The target was a GIY-YIG nuclease family protein from a Candidatus Bathyarchaeota archaeon. Its site brought together a helix near the N terminus and a helix, loop and strand near the C terminus, offering a mix of hydrophobic side chains, acidic groups and exposed backbone.

The target had this sequence: MKTMCVGIKSVKSVLSALEMISDIKGYYVLLIYMKANKQISVGKLGVKNFEKGYYVYTGSALGKGALSLGGRIRRHIRKQKTKKWHVDYLLSDENASVKAVVAGTAEQKMECKINKCLKEVFYAKISIMGFGSSDCTENCCSHLLFLGRTYKVVDRIISSLLREVNGDIYVLRFR

The binder, a nanobody, started from this one: QVQLVESGGGLVQPGRSLRLSCAASGYDFSYIRMAWYRQAPGKQRELVASIFAGRPPKYADSVKGRFTISRDNGKNTVYLQMNSLKPEDTAVYYCNVGRRSYWGQGTQVTVSS

Predicted structure:
Amino acid sequence: MKTMCVGIKSVKSVLSALEMISDIKGYYVLLIYMKANKQISVGKLGVKNFEKGYYVYTGSALGKGALSLGGRIRRHIRKQKTKKWHVDYLLSDENASVKAVVAGTAEQKMECKINKCLKEVFYAKISIMGFGSSDCTENCCSHLLFLGRTYKVVDRIISSLLREVNGDIYVLRFR
Amino acid sequence: QVQLVESGGGLVQPGRSLRLSCAASGYDFSYIRMAWYRQAPGKQRELVASIFAGRPPKYADSVKGRFTISRDNGKNTVYLQMNSLKPEDTAVYYCNVGRRSYWGQGTQVTVSS
């Protein structure tokens, strides 16, 4: 029995993209959807309220192997993992799902620049102070931005990145 | 599986034209650099042309003004229009995407009397 449909083709496309960015340095933007309001314990940040709606999380992947773009993204889409980063606590919750990843190649840290750009483009709200921003030198209050309900998020992220950064852009869409 | 299939090579006389195609599958390469490389016998593979979304194409000096790279994202295909061909253009032409580890099988271009 084959499960060869649009969803299966989408999974193969995601696996192909992850292979292409294995051991590549860069940045990534996770498009996250919370299907309900929920309180989640976020490590040392404590219990935080998450509103229903879309979020974007911006991160860096400047290492090799597990710390490369492919490694970091594989970790983020996996439900079973030892929680290390703030975003791990959010993504392990049953109400949270990653809808897409937009990743780009870069040799230097870009996450703060991209986070600031996306905050402006989406008129985004800071939902959790200090989320994912402990290494930030650009005075970002948070690398997790709340978008609420909005449209064409992936396309708007891509357009923003084409303006702001050089390098390849990989788009992974999940069902 | 990412697959790249080149076509359009052949034997042509100097001064003539050829159009190479590279059909890509397994991923949508709209926002990823696509390129043509070539390798003549006994020589190292060299960049011929590259194209990236939202930026002007880049060309090797030896082909500038004669070759044009273009892409059709709807067909997930990159093209190389090769005009005013010279014997020095004789090589196997390879399609490449993103990192250099993804290559097609190559298509032979021979420019000879």

Residues were numbered sequentially along each chain, without an antibody numbering scheme. All structures and outcomes were computer predictions, and none was checked by experiment.

The first variant carried p.Arg55Lys in the binder's CDR2, where the arginine had hydrogen-bonded to the target's Asn166 and to the backbone of its Val165. Predicted binding was stronger, and this variant became the incumbent, the best design so far and the base for further mutations. The lysine kept the bond to Asn166 and lost the one to Val165, while binder Arg100 gained a bond to the backbone of target Glu19. The Val165 bond was apparently dispensable, and the benefit may have come from a small shift in how the binder sat.

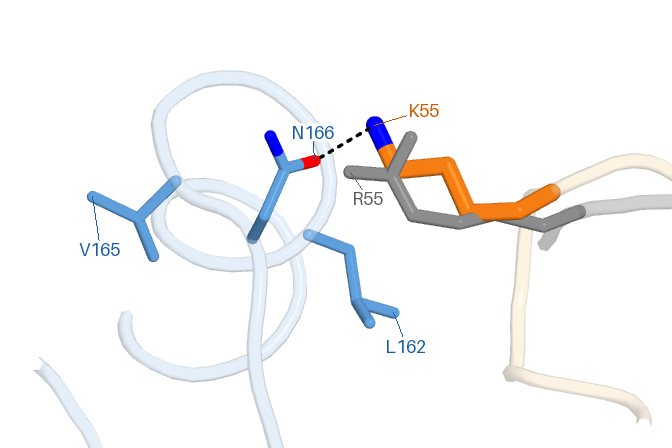
The p.Arg55Lys mutation near target Leu162, Val165 and Asn166, with the old side chain in gray, the new one in orange and target residues in blue. Each close-up shows one of several predicted models, with close polar atoms joined by dashes; some don't hold up in repeat predictions, and the text doesn't count them.

In CDR1, p.Arg33Asp reversed the charge of a residue whose backbone had hydrogen-bonded to target Asp168. This variant scored far below the incumbent and was set aside. No reliable complex emerged, so there were no new contacts to read, but repulsion between neighboring carboxylates was a plausible cause.

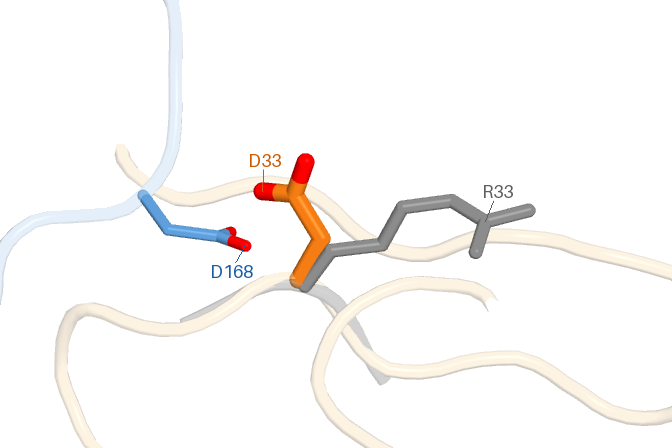
The p.Arg33Asp variant laid onto the earlier design's pose, beside target Asp168.

In CDR3, p.Tyr102Asp replaced a ring that had rested against target Met20. Predicted affinity was much lower, and the binder could not be placed with confidence. Methionine pairs well with aromatic rings, and a short, charged aspartate probably made a poor cover for it.

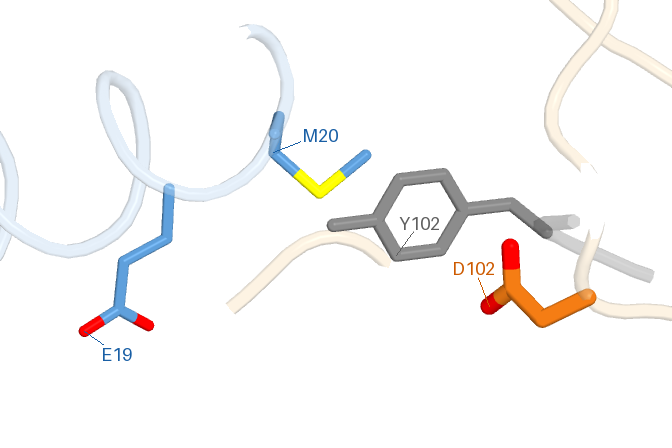
Binder position 102 with p.Tyr102Asp, next to target Glu19 and Met20.

The next variant combined p.Tyr31Phe with p.Tyr102Ile. In CDR1, Tyr31 had nestled against target Ile158, Leu162 and Ile169 and made a backbone-to-backbone hydrogen bond with Ile169, while Tyr102 had covered target Met20. The pair was predicted to be strongly deleterious, and the binding geometry became uncertain. Either the missing hydroxyl at 31 or the missing ring at 102 could have been responsible.

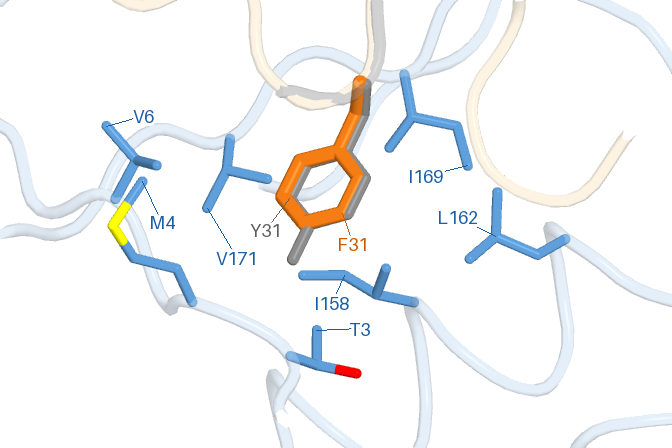
The p.Tyr31Phe mutation among target residues including Ile158, Leu162, Ile169 and Val171.

With p.Tyr102Trp, the tyrosine lying on target Met20 gave way to a larger aromatic residue. Predicted binding was far weaker, with no trustworthy arrangement of the two proteins. Aromatic character alone was evidently insufficient, which suggested that the size of the ring or its hydroxyl mattered too.

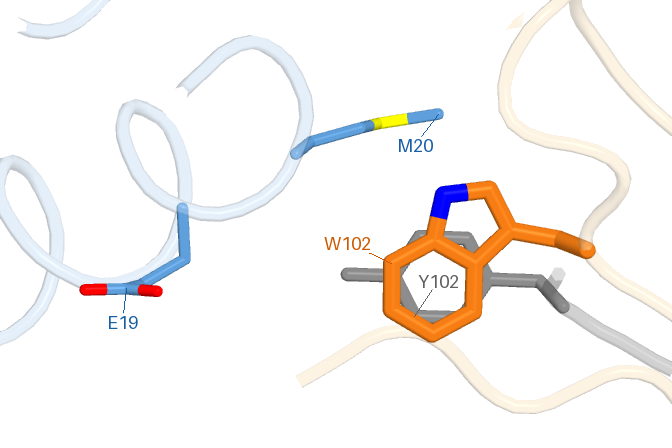
The p.Tyr102Trp mutation alongside target Glu19 and Met20.

Back in CDR1, p.Ile32Leu altered a side chain that had leaned on target Asp168 and Tyr170. The variant scored far below the incumbent and yielded no dependable complex. Leucine has the same atoms as isoleucine but branches farther from the backbone, so the position seemed sensitive to shape as well as hydrophobicity.

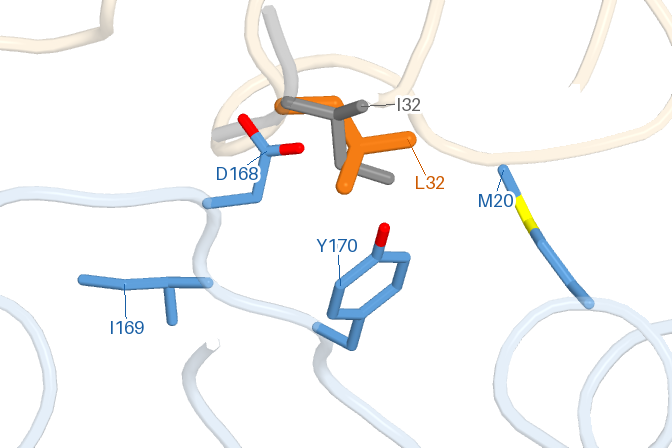
The p.Ile32Leu mutation with target Met20, Asp168, Ile169 and Tyr170.

The mutation p.Gly26Ala added a methyl group at the start of CDR1, where the glycine backbone had hydrogen-bonded to target Ser16. Predicted affinity was far lower, and the binder's placement was left in doubt. Glycine can adopt backbone angles that strain other residues, and the loop may have needed that freedom.

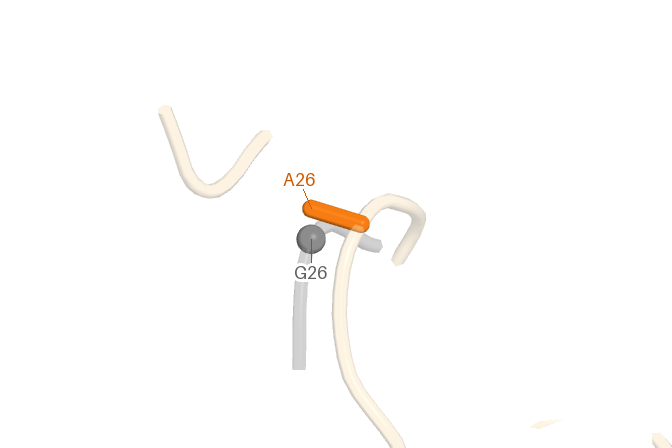
The p.Gly26Ala mutation, with no target residue close enough to be drawn.

Then came p.Ile32Val together with p.Gly98Ala's bulkier counterpart, p.Gly98Leu. Ile32 had lain against target Asp168 and Tyr170, and Gly98 in CDR3 had only grazed the same residues. The combination was predicted to be highly deleterious, and it gave no convincing bound structure. Valine may have left a gap, or leucine may have crowded the interface, but the two effects could not be separated.

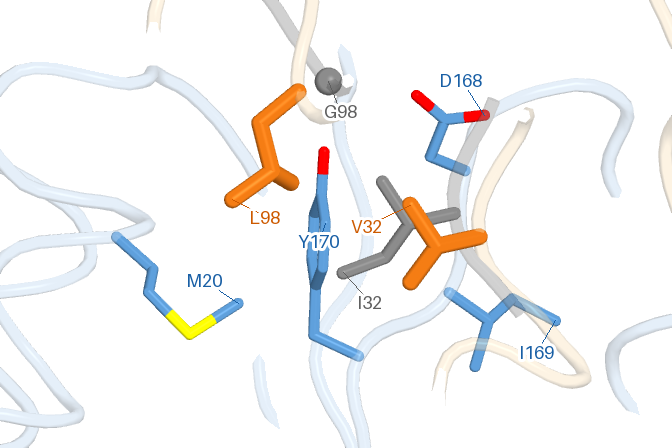
The p.Ile32Val and p.Gly98Leu mutations near target Met20, Asp168, Ile169 and Tyr170.

Another pair joined p.Gly26Ser to p.Arg99Asn. The glycine had bonded through its backbone to target Ser16, and Arg99 in CDR3 had reached across to target Ile24 and Thr105. Predicted binding was much weaker, and no clear binding mode remained. Given the earlier result with alanine at 26, losing the glycine could have been enough, although the asparagine's share was unknown.

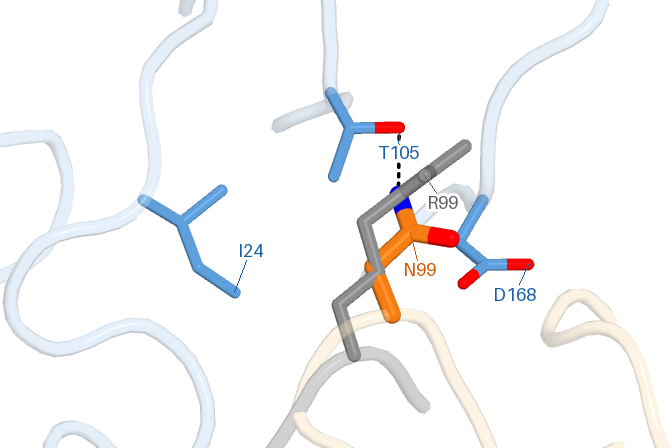
The p.Arg99Asn mutation with target Ile24, Thr105 and Asp168.

The mutation p.Tyr102Gln put a neutral, flexible amide in place of the ring on target Met20. This variant scored below the incumbent. The glutamine held no consistent contact with the target, binder Arg99 lost its contact with target Thr105, and binder Arg100 lost its bond to the backbone of target Glu19. The tyrosine may therefore have helped to hold the surrounding stretch of CDR3 in position.

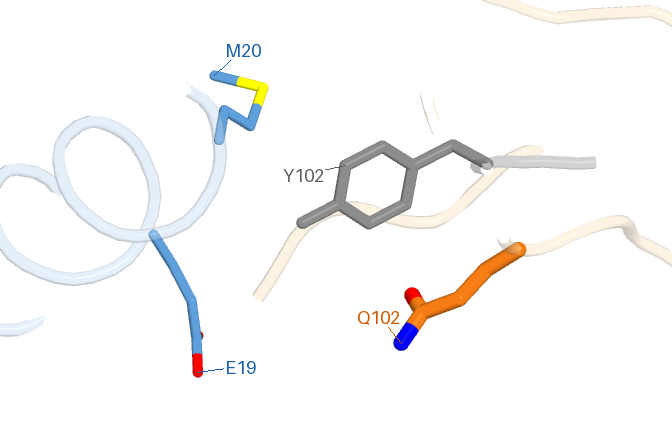
Target Glu19 and Met20 beside the binder's p.Tyr102Gln mutation.

The incumbent, carrying only the lysine mutation, next received p.Arg33Thr and p.Gly98Ala. Arg33 had bonded through its backbone to target Asp168, and Gly98 had brushed target Asp168 and Tyr170. Together the mutations were predicted to be beneficial, and both were carried forward.

Thr33 kept the backbone bond and added a side-chain hydrogen bond to Asp168, while Ala98 lightly touched target Met20, Asp168 and Tyr170. Elsewhere, binder Phe52 settled against target Leu162. Some contacts went: binder Tyr27 with target Tyr170, binder Arg99 with target Thr105, and binder Arg100 with the target's Glu19 backbone. A short hydroxyl donor suits a carboxylate, and a methyl group might fit where leucine could not, but neither mutation was tested alone.

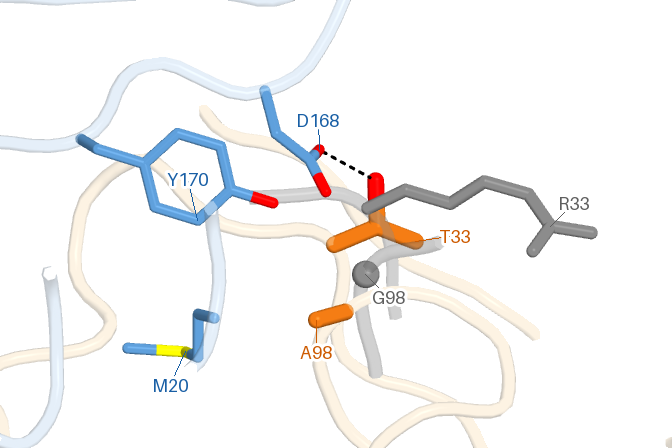
The p.Gly98Ala and p.Arg33Thr mutations with target Met20, Asp168 and Tyr170.

In CDR2, p.Ala53Val enlarged a residue that had made no lasting contact with the target. Predicted affinity was higher, and the valine joined the incumbent. It just reached target Leu162, perhaps extending the hydrophobic cover provided by binder Tyr31 and Phe52, though so light a contact explained the gain only weakly.

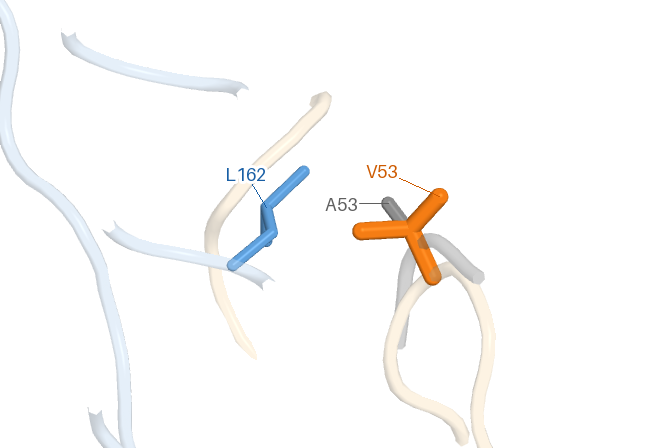
The p.Ala53Val mutation beside target Leu162.

The following variant carried p.Tyr27Gly and p.Tyr102His. Tyr27 in CDR1 had lain on target Ala17 and Met20 and hydrogen-bonded to the backbone of target Val171. Tyr102, still on Met20, by now also hydrogen-bonded to target Glu19. The variant scored far below the incumbent, with no credible complex to inspect. Glycine removed a side chain that had bridged the target's helix and strand, a likely cost, and the smaller, more polar histidine may have added to it.

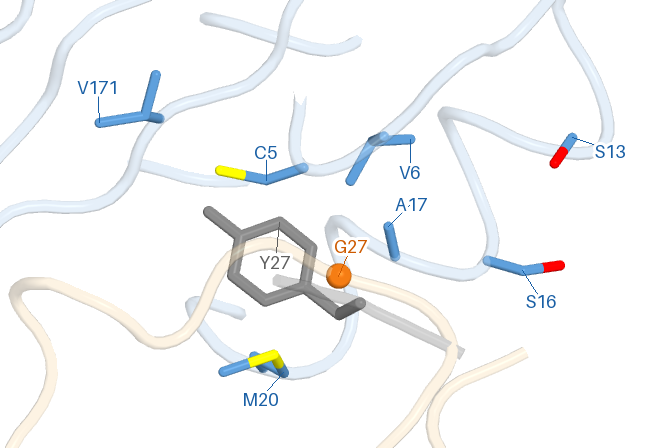
The p.Tyr27Gly mutation among target residues including Ser16, Ala17, Met20 and Val171.

Within CDR3, p.Arg99Asn was paired with p.Ser101Arg. At this stage Arg99 had only skimmed target Thr105, and Ser101 had been just within reach of target Met20. Predicted binding was stronger, making this the new incumbent. Asn99 made glancing contact with target Asp168, and Arg101 hydrogen-bonded to the backbone of target Glu19. The long, positive arginine plausibly suited that acidic end of the helix, although the credit belonged to the pair. Since asparagine at 99 was tolerated here, the serine at 26 looked the likelier cause of the earlier loss.

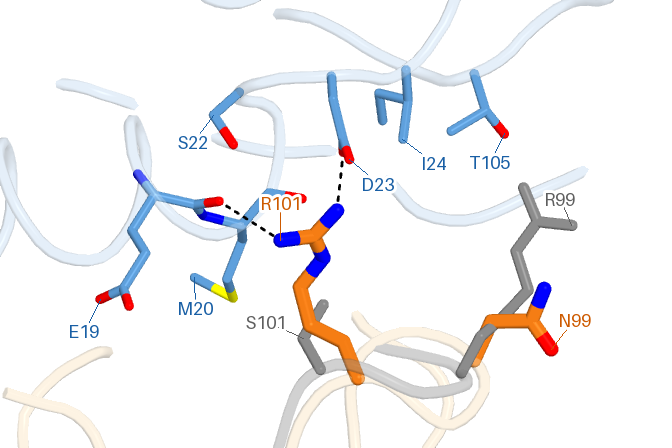
The p.Ser101Arg and p.Arg99Asn mutations with target residues including Glu19, Met20, Ile24 and Thr105.

The mutation p.Thr33Glu replaced the threonine that had held target Asp168 through both backbone and side chain. It was predicted to be severely deleterious, and the binder found no well-defined position. Glutamate, like aspartate before it, would have brought a negative charge up to Asp168, so the same repulsion could account for both results.

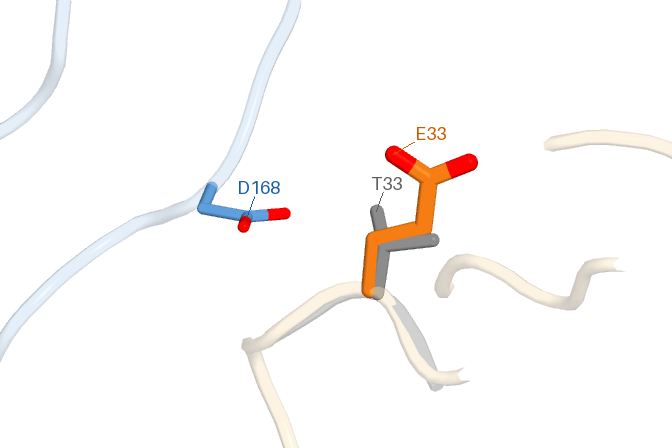
The p.Thr33Glu variant superimposed on the earlier design's pose, with target Asp168.

With p.Tyr31Arg, a charged side chain replaced the ring that had sat among target Ile158, Leu162 and Ile169. Predicted affinity was much lower. The arginine preserved the backbone bond with Ile169 and still lay against Ile158, but the packing against Leu162 and Ile169 was gone. Backbone pairing was apparently not enough without a broad ring to cover this hydrophobic patch.

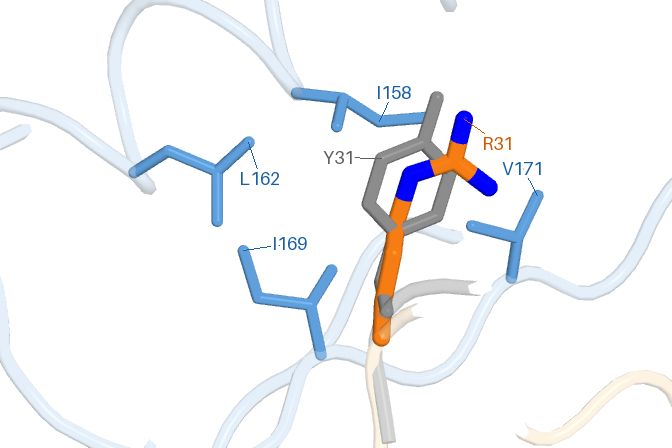
The p.Tyr31Arg mutation with target Ile158, Leu162, Ile169 and Val171.

A further variant combined p.Phe29Tyr in CDR1 with p.Tyr102Ile. Both original rings had pressed on target Met20, and Tyr102 had also bonded to target Glu19. The variant scored far below the incumbent. Tyr29 stayed on Met20, whereas Ile102 only grazed Glu19 and Met20. Binder Ala98 lost the packing it had by then made against Met20, while the framework's Val2 gained contact there. The other results at 102 made isoleucine the likelier cause, though a cost from the new hydroxyl at 29 could not be excluded.

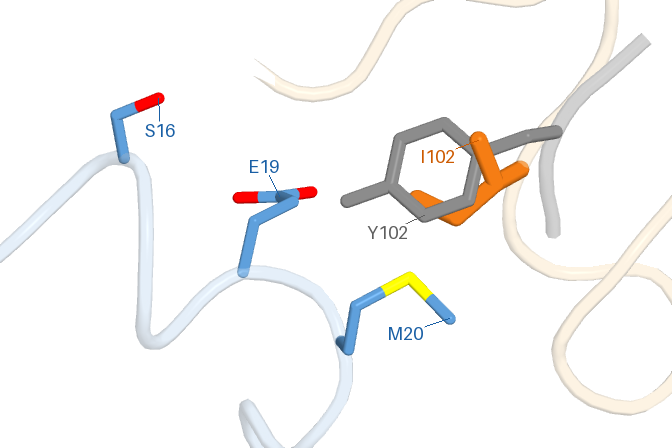
The p.Tyr102Ile mutation near target Ser16, Glu19 and Met20.

The best design overall thus carried p.Arg33Thr, p.Ala53Val, p.Arg55Lys, p.Gly98Ala, p.Arg99Asn and p.Ser101Arg. It scored far above the starting nanobody, and its interface was predicted with confidence.

Its sequence was: QVQLVESGGGLVQPGRSLRLSCAASGYDFSYITMAWYRQAPGKQRELVASIFVGKPPKYADSVKGRFTISRDNGKNTVYLQMNSLKPEDTAVYYCNVANRRYWGQGTQVTVSS

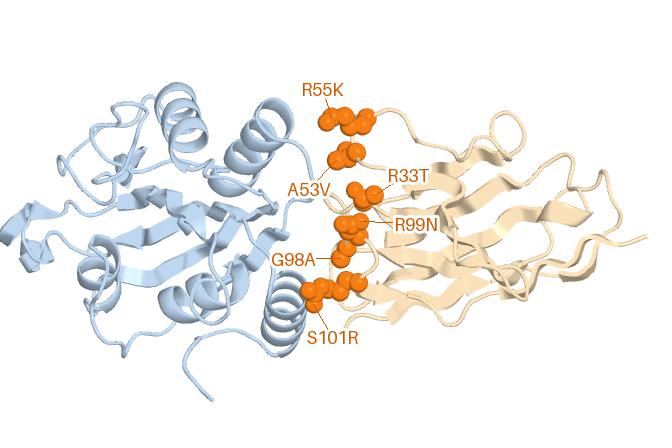
The whole final complex, with the target in pale blue, the binder in pale orange and the side chains that differ from the start as orange spheres.

Taken together, the predictions favored a binder whose CDR1 carried the core of the interface. That meant glycine at 26 beside target Ser16, tyrosine at 31 on the patch formed by target Ile158, Leu162 and Ile169, and isoleucine at 32 against target Asp168 and Tyr170. Around target Met20 they favored the rings of binder Tyr27, Phe29 and Tyr102, with a small alanine at 98, although the evidence at 27, 29 and 98 came only from paired mutations.

At the edges, the predictions favored hydrophobic cover for target Leu162 from binder Phe52 and Val53, along with hydrogen-bond donors: threonine at 33 for target Asp168, lysine at 55 for target Asn166, and arginine at 101 for the backbone of target Glu19. They argued against an acidic residue at 33, an arginine at 31 and every tested replacement of Tyr102, and against even such modest changes as alanine at 26 or leucine at 32.